The target is a DUF7296 domain-containing protein from Pseudonocardiaceae.

Target sequence: MKFYEFRQTNTGGRFVFDRARGITKHVVIEATSAEEANRRASEIGLNFDDADTCCGERWQLAEDFDGCGGYDVPTVEDGSTPAEELVPEVGYLELEGPHVYVHHANGVIAGYADPGPTA

Starting nanobody, numbered sequentially along the chain: QVQLVESGGGLVQAGGSLRLSCAASGFTYLVWRMEWYRQAPGKEREGLAGIDYDGHGTRYADSVKGRFTISRDNAKNTVYLQMNSLKPEDTAVYYCNVEARVSRTILLLYWGQGTQVTVSA

The two are predicted to dock like this:
């Protein structure tokens, strides 16, 4: 099992957020292959046909290289940053929810957000 | 271990009322946000109402504003949806959704199994 990042671009001048489906700027999917990750991303609601002429595709398909792809832990920004360590840039100031959703193979969806109160 | 159990659904005549409950059990962490959704056959799932952990941040979809009221009882970890002036168009499966803050920065997203509401003409 590996973790595959789907990073949303600002296509059309906006980001698409859907908390109910676990969609935010960074969507990470735990899967056995890039092909499985892509199928699950589409089932979740990532639209790989959403593009415009100024800014390109909102989402890009995941790929395996030499039969190897994804990462052993949830990471973002092409594997450079663990999901739990992401410090979102200014563009999320009006987003009161997670900056990363990780969709685990067992069905658990974990959101990573700015620090907040705990019990 | 962790469970969300919706209740209160059923058959009701138009103009009637129902109160849905969603009881969250097995949580050892703050239930940060609770929301209600519904899905009618052949339609996309629709967000209806949401409430923050302090009870002050309530939100409603225009389609239910004034007819539905969300509330929560933090002592019981339970969210309620009071549905008044029901219409046949409100017929759907109603789902609760919970975001629990399990650490300073991590939330877990939970869905209930849903409860059927049928509004007859």
């Amino acid at each position: 099992m590996k973790f595959y990042e789907f990073r949303q671009t600002n296509t059309g001048g906006r980001f698409v957020f859907d908390r109910a489906r676990g969609i935010t700027k960074h969507v990470v999917i735990e899967a056995t292959s890039a092909e499985e990750a892509n199928r699950r991303a589409s089932e979740i609601g990532l639209n790989f046909d959403d593009a415009d002429t100024c800014c390109g595709e909102r989402w890009q398909l995941a790929e395996d290289f030499d039969g190897c792809g994804g990462y052993d832990v949830p990471t973002v920004e092409d594997g450079s940053t663990p999901a739990e360590e992401l410090v979102p840039e200014v563009g999320y100031l009006e987003l009161e929810g997670p900056h990363v959703y990780v969709h685990h193979a067992n069905g658990v969806i974990a959101g990573y957000a700015d620090p907040g109160p705990t019990a | 271990q962790v469970q969300l159990v919706e209740s209160g659904g059923g058959l009701v005549q138009a103009g009637g009322s129902l109160r849905l409950s969603c009881a969250a059990s097995g949580f050892t962490y703050l239930v940060w946000r609770m929301e209600w959704y519904r899905q009618a056959p052949g339609k996309e799932r629709e967000g209806l109402a949401g409430i923050d952990y302090d009870g002050h941040g309530t939100r409603y979809a225009d389609s239910v504003k004034g007819r539905f009221t969300i509330s929560r009882d933090n002592a019981k970890n339970t969210v309620y949806l009071q549905m008044n002036s029901l219409k046949p168009e409100d017929t759907a499966v109603y789902y609760c959704n919970v975001e629990a803050r399990v650490s300073r920065t991590i939330l877990l997203l939970y869905w209930g199994q849903g409860t059927q509401v049928t509004v007859s003409a």

All structures and binding outcomes here are computed predictions, not measurements.

## Round 1

Problem: True or false: the Leu108Ile variant is predicted to bind less tightly than the reference, currently the starting design.

Solution: False; predicted binding is roughly equal. The binder's Leu108, in CDR3, rests against target Ala110. Isoleucine keeps that contact and also reaches target Val108, so either hydrophobic isomer seems to fit. Leucine stays.

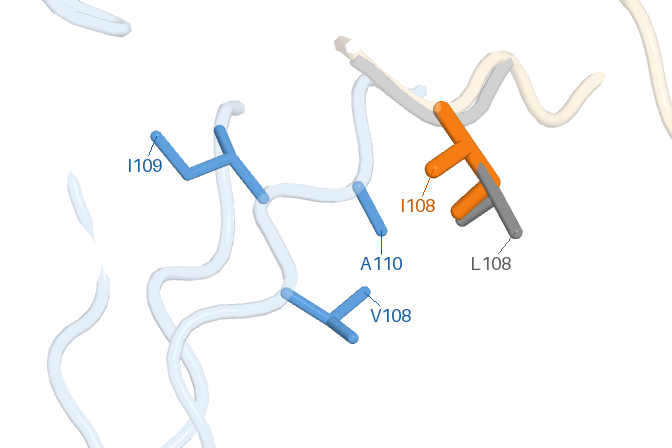
Leu108Ile beside target Val108, Ile109 and Ala110, with the old side chain gray, the new one orange and target residues blue. Dashes in these pictures mark polar contacts in a single prediction; the discussion ignores those that don't recur across predictions.

## Round 2

Problem: Would Asn97Met be worth keeping for binding purposes?

Solution: Yes, predicted binding improves. The binder's Asn97 has no lasting contact with the target, whereas methionine lies against target Arg19. Its longer, nonpolar side chain plausibly covers the arginine's hydrocarbon stem. This variant becomes the reference.

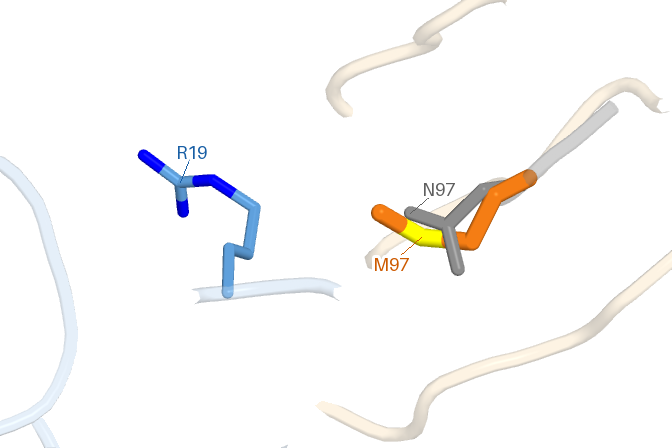
Asn97Met with target Arg19.

## Round 3

Problem: What is the expected affinity change for Tyr29Ala?

Solution: None to speak of. In CDR1, tyrosine only grazes target Thr118, and alanine only grazes target Ala119. The ring apparently contributes little at this edge of the interface. The reference is unchanged.

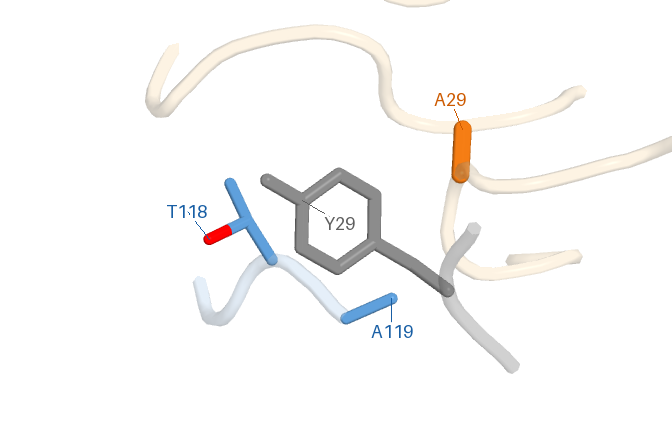
Tyr29Ala with target Thr118 and Ala119.

## Round 4

Problem: Report the expected binding outcome of Tyr53Phe/Leu108Tyr.

Solution: Likely impaired relative to the reference. Neither ring at CDR2 position 53 holds a steady target contact. Tyrosine at 108 meets target Ala110 as leucine does, while binder Arg101 loses its contact with target Thr118. The larger side chain at 108 may fit poorly, but either change could be responsible. Both are dropped.

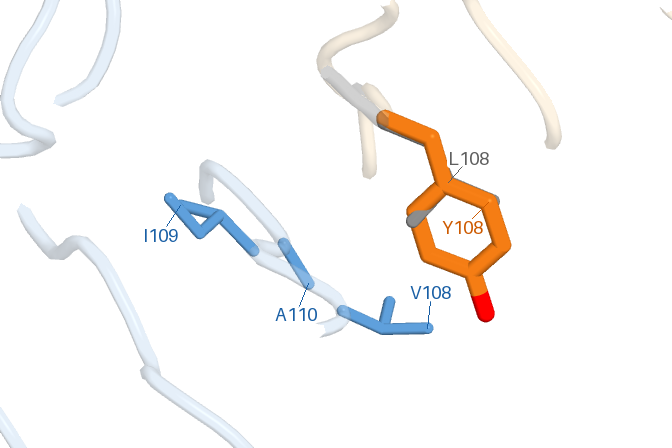
Leu108Tyr with target Val108, Ile109 and Ala110.

## Round 5

Problem: Is Val102Pro/Thr105His predicted to be a stronger or weaker binder than the reference?

Solution: Stronger. CDR3 position 102 has no steady target contact either way. Histidine at 105 keeps threonine's backbone hydrogen bond to target Ala113 and its packing against Pro115.

The differences lie elsewhere. Binder Leu107 gains packing against target Pro98 and Gly111, and binder Leu108 against target Val108. Binder Met97 and Glu99 stop packing against target Arg19, and binder Arg59 loses a salt bridge to target Glu96. Proline might stiffen the loop into a better fit, but neither change can be credited alone. Both enter the reference.

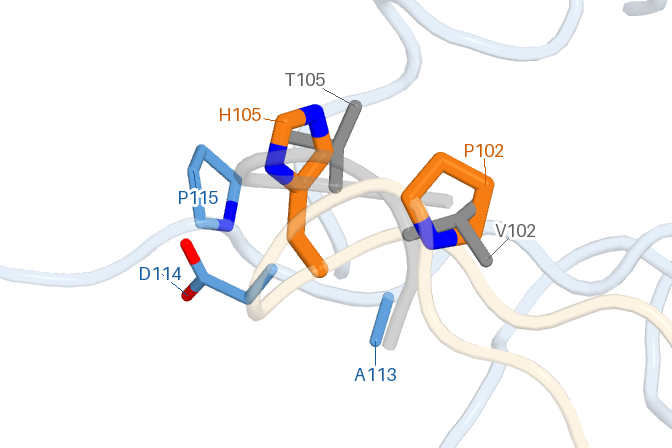
Val102Pro/Thr105His with target Ala113, Asp114 and Pro115.

## Round 6

Problem: True or false: the Met97Asn variant is predicted to bind less tightly than the reference.

Solution: True. Both side chains now merely brush target Arg19, so the contacts do not explain the decline. The result nonetheless agrees with round 2, and methionine stays.

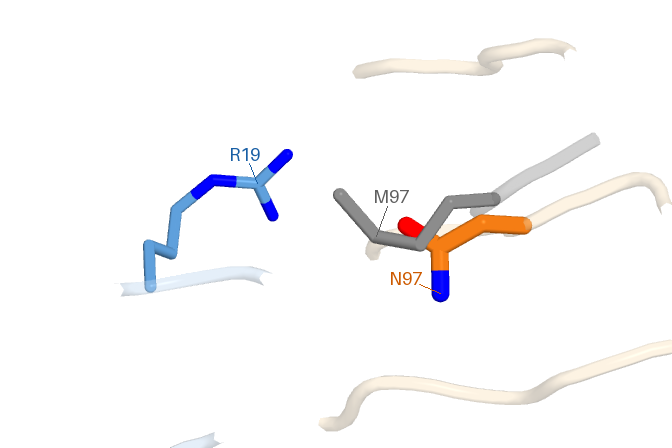
Met97Asn with target Arg19.

## Round 7

Problem: If Leu108Val were adopted, would it be worth keeping?

Solution: No, predicted binding declines sharply. Leucine lies across target Val108 and Ala110, while the valine variant yields no reliable bound structure. Branching near the backbone is an unlikely sole cause, since isoleucine is tolerated in round 1. Valine may simply be too short. Leucine stays.

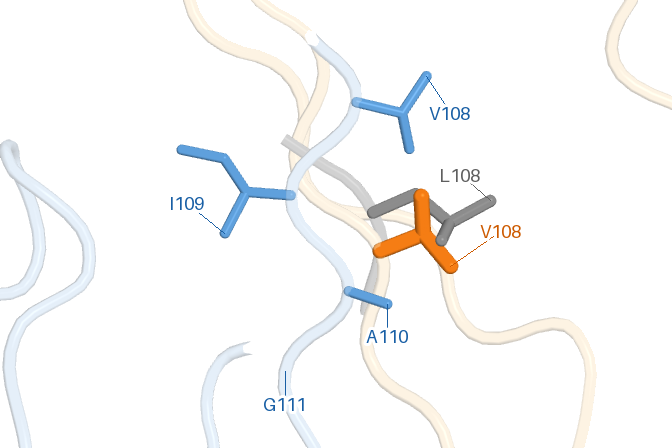
Leu108Val with target Val108, Ile109, Ala110 and Gly111.

## Round 8

Problem: What is the expected affinity change for Tyr110Phe?

Solution: A decrease. Both rings, at the end of CDR3, sit against target Val108. Only the hydroxyl is removed, and the contacts do not show why it matters. Tyrosine stays.

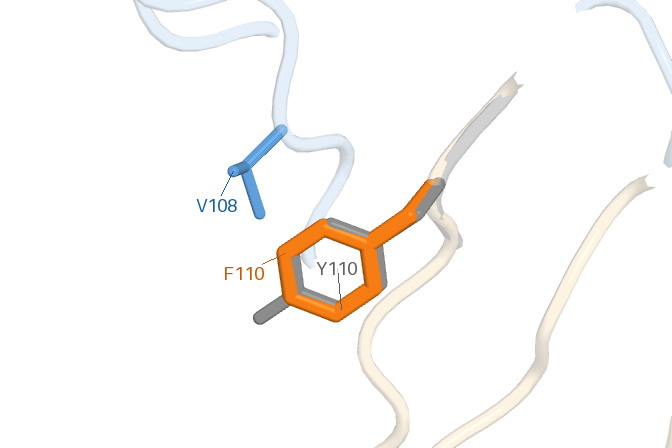
Tyr110Phe with target Val108.

## Round 9

Problem: Report the expected binding outcome of Glu99His.

Solution: Likely severely impaired relative to the reference. Glu99 in CDR3 forms a salt bridge with target Arg19; with histidine, the complex cannot be modelled with confidence. Histidine lacks the negative charge, which suggests that this pairing helps anchor the binder. Glutamate stays.

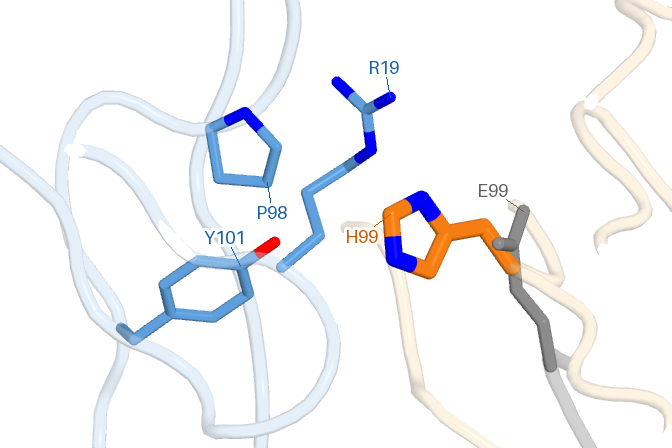
Glu99His with target Arg19, Pro98 and Tyr101.

## Round 10

Problem: Is Arg104Asn expected to bind more strongly or more weakly than the reference?

Solution: More strongly. The binder's Arg104, in CDR3, hydrogen-bonds to the backbone of target Pro117 and leans on Thr118. Asparagine only skims the target loop from Asp114 to Pro117.

However, binder Arg101 gains a salt bridge to target Asp114, and both it and binder Trp32 now press against Pro117. Binder His105 loses its packing against target Pro115, and binder Trp111 its hydrogen bond to the backbone of target Ala20. The shorter side chain may let its neighbors settle against the loop, outweighing those losses. This variant becomes the reference.

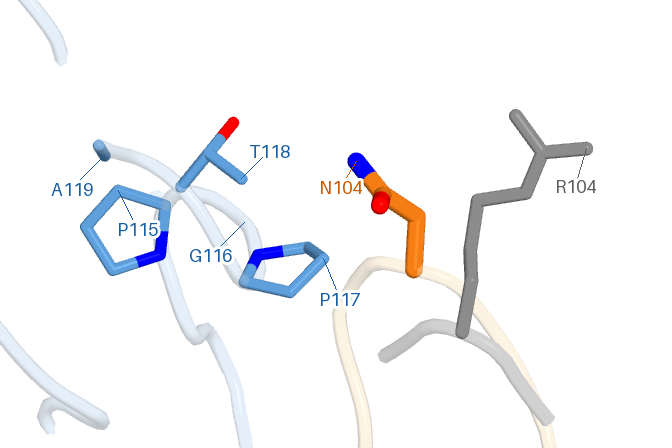
Arg104Asn with target Pro115, Gly116, Pro117, Thr118 and Ala119.

## Round 11

Problem: True or false: the Arg101Tyr variant is predicted to bind less tightly than the reference.

Solution: True. The binder's arginine pairs with target Asp114 and rests on Pro117. Tyrosine hydrogen-bonds to target Arg19 and Asp114 and lies along Asp114, Gly116 and Pro117. This broader contact apparently cannot replace the salt bridge, so arginine stays.

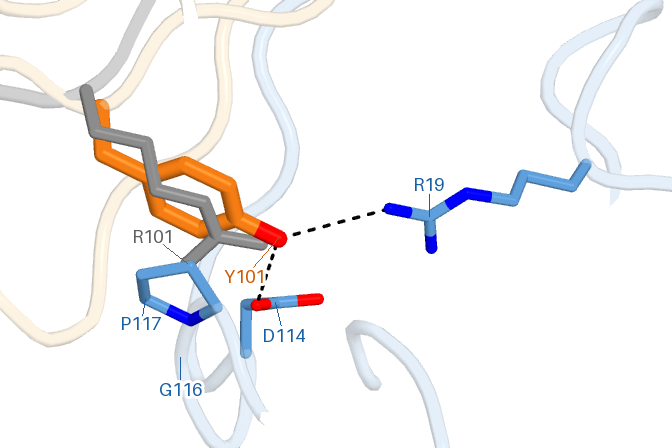
Arg101Tyr with target Arg19, Asp114, Gly116 and Pro117.

## Round 12

Problem: Would Tyr110Arg be worth adopting for binding purposes?

Solution: No, predicted binding declines. Arginine gives up tyrosine's contact with target Val108, instead touching Gly107 and hydrogen-bonding to the backbone of Asn106. Binder Trp111 also regains its hydrogen bond to target Ala20. Losing the ring against a nonpolar side chain may cost more than these bonds return, though round 8 shows that a ring alone does not match tyrosine. The change is dropped.

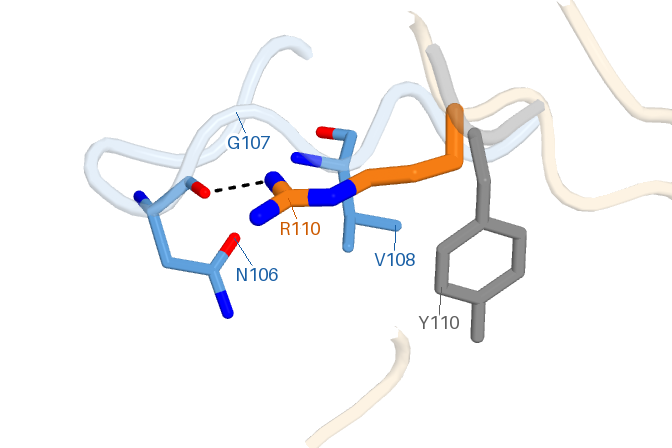
Tyr110Arg with target Asn106, Gly107 and Val108.

## Round 13

Problem: What is the expected affinity change for Ile106Gln/Leu109Asp?

Solution: A large decrease. In CDR3, glutamine at 106 still meets target Tyr112. Aspartate at 109 keeps the backbone hydrogen bond to target Ile109 but loses leucine's packing against it. It gains a salt bridge to target Arg19, and binder Arg33 no longer sits close to that like charge.

These electrostatic gains probably fail to repay the loss of hydrophobic side chains, though this round cannot divide the cost between the changes. Neither is kept.

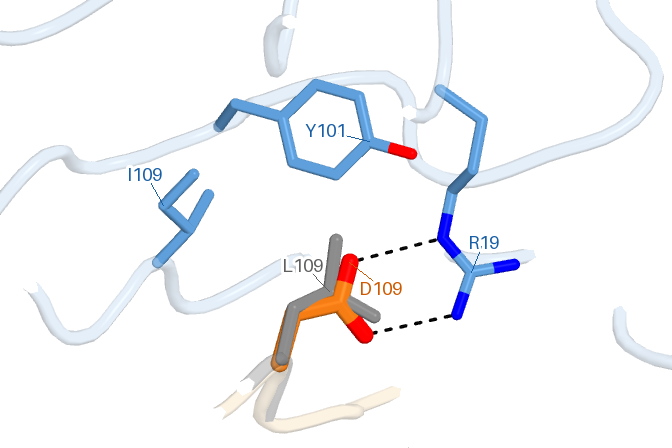
Leu109Asp with target Arg19, Tyr101 and Ile109.

## Round 14

Problem: Report the expected binding outcome of Ile106Arg.

Solution: Likely impaired relative to the reference. Arginine lies against target Tyr112 as isoleucine does, and binder His105 regains contact with target Pro115. But binder Arg101 loses its salt bridge to target Asp114, and both it and binder Trp32 come away from Pro117. The long, charged side chain may unsettle the arrangement seen in round 10. Isoleucine stays.

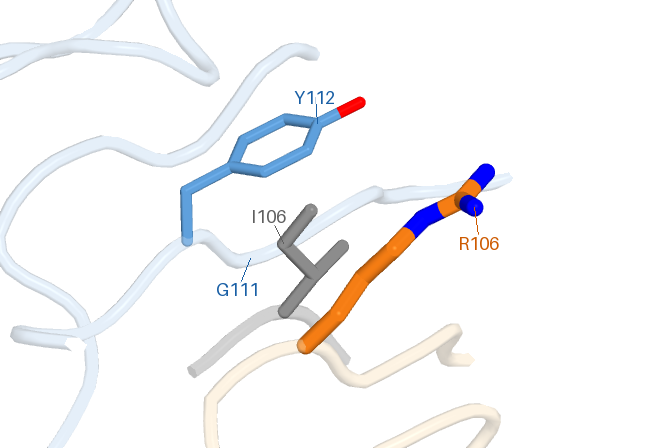
Ile106Arg with target Gly111 and Tyr112.

## Round 15

Problem: Is Leu109Gln predicted to be a stronger or weaker binder than the reference?

Solution: Much weaker. Glutamine keeps both the backbone hydrogen bond and the packing with target Ile109, and adds a hydrogen bond to the backbone of target Arg19. The contacts alone do not explain the drop. Together with round 13, it suggests that a polar group is costly beside this hydrophobic residue. Leucine stays.

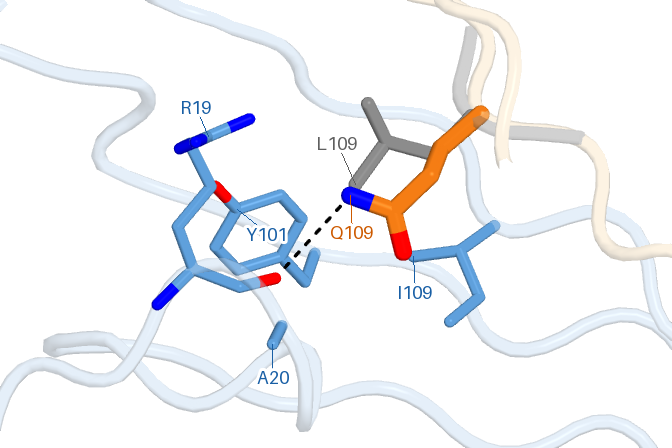
Leu109Gln with target Arg19, Ala20, Tyr101 and Ile109.

## Round 16

Problem: True or false: the Asn104Gln variant is predicted to bind less tightly than the reference.

Solution: True. Glutamine loses asparagine's light touch on the target loop. Binder His105 recovers its contact with target Pro115, but the Arg101 salt bridge to target Asp114 disappears, as does the packing of binder Trp32 and Arg101 against Pro117. Since arginine also fares worse here, a short side chain seems to suit the position. Asparagine stays.

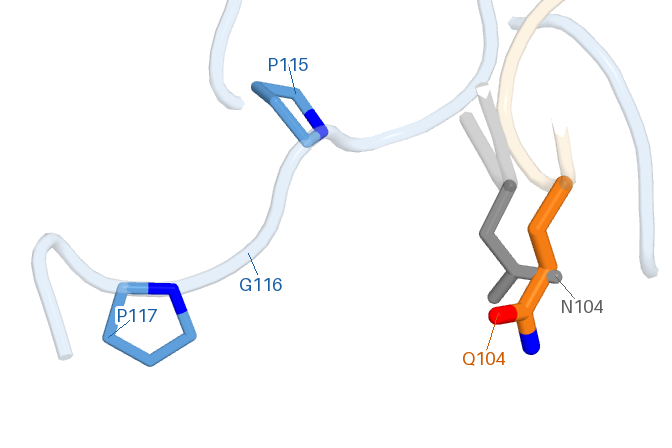
Asn104Gln with target Pro115, Gly116 and Pro117.

## What the target wants

The best design is the round 10 reference, Asn97Met/Val102Pro/Arg104Asn/Thr105His. It has a confidently modelled interface and is predicted to bind far better than the start.

Final sequence: QVQLVESGGGLVQAGGSLRLSCAASGFTYLVWRMEWYRQAPGKEREGLAGIDYDGHGTRYADSVKGRFTISRDNAKNTVYLQMNSLKPEDTAVYYCMVEARPSNHILLLYWGQGTQVTVSA

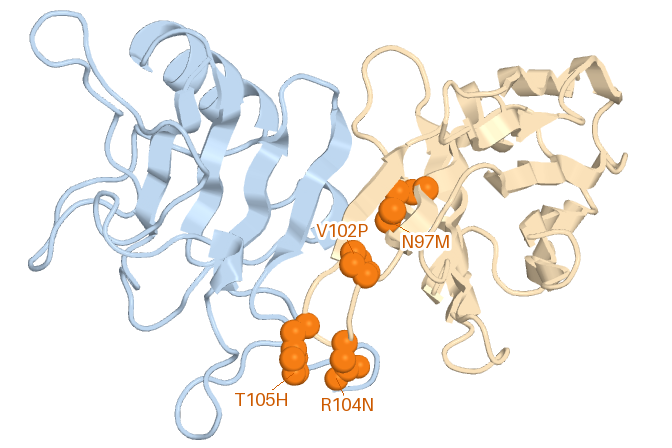
The final complex, with the target pale blue, the binder pale orange and side chains that differ from the start shown as orange spheres.

The predictions favor a CDR3 running along the target strand, with binder positions 105, 107 and 109 making backbone hydrogen bonds from target Ile109 to Asp114. Along it they favor hydrophobic side chains: isoleucine at 106, leucine at 109, and leucine or possibly isoleucine at 108, followed by tyrosine at 110.

They also favor complementary charges on either side, with binder Glu99 facing target Arg19 and binder Arg101 facing target Asp114. Methionine at 97, a short asparagine at 104 and the pair Pro102 and His105 support the modelled fit. Binder Glu35 and Glu44 form salt bridges with target Arg19 and Arg21, though neither is tested.

The predictions argue against polar side chains at 109, arginine at 106, valine at 108, phenylalanine or arginine at 110, longer side chains at 104, and giving up the charge at 99 or 101. An added hydrogen bond or salt bridge does not reliably make up for these changes.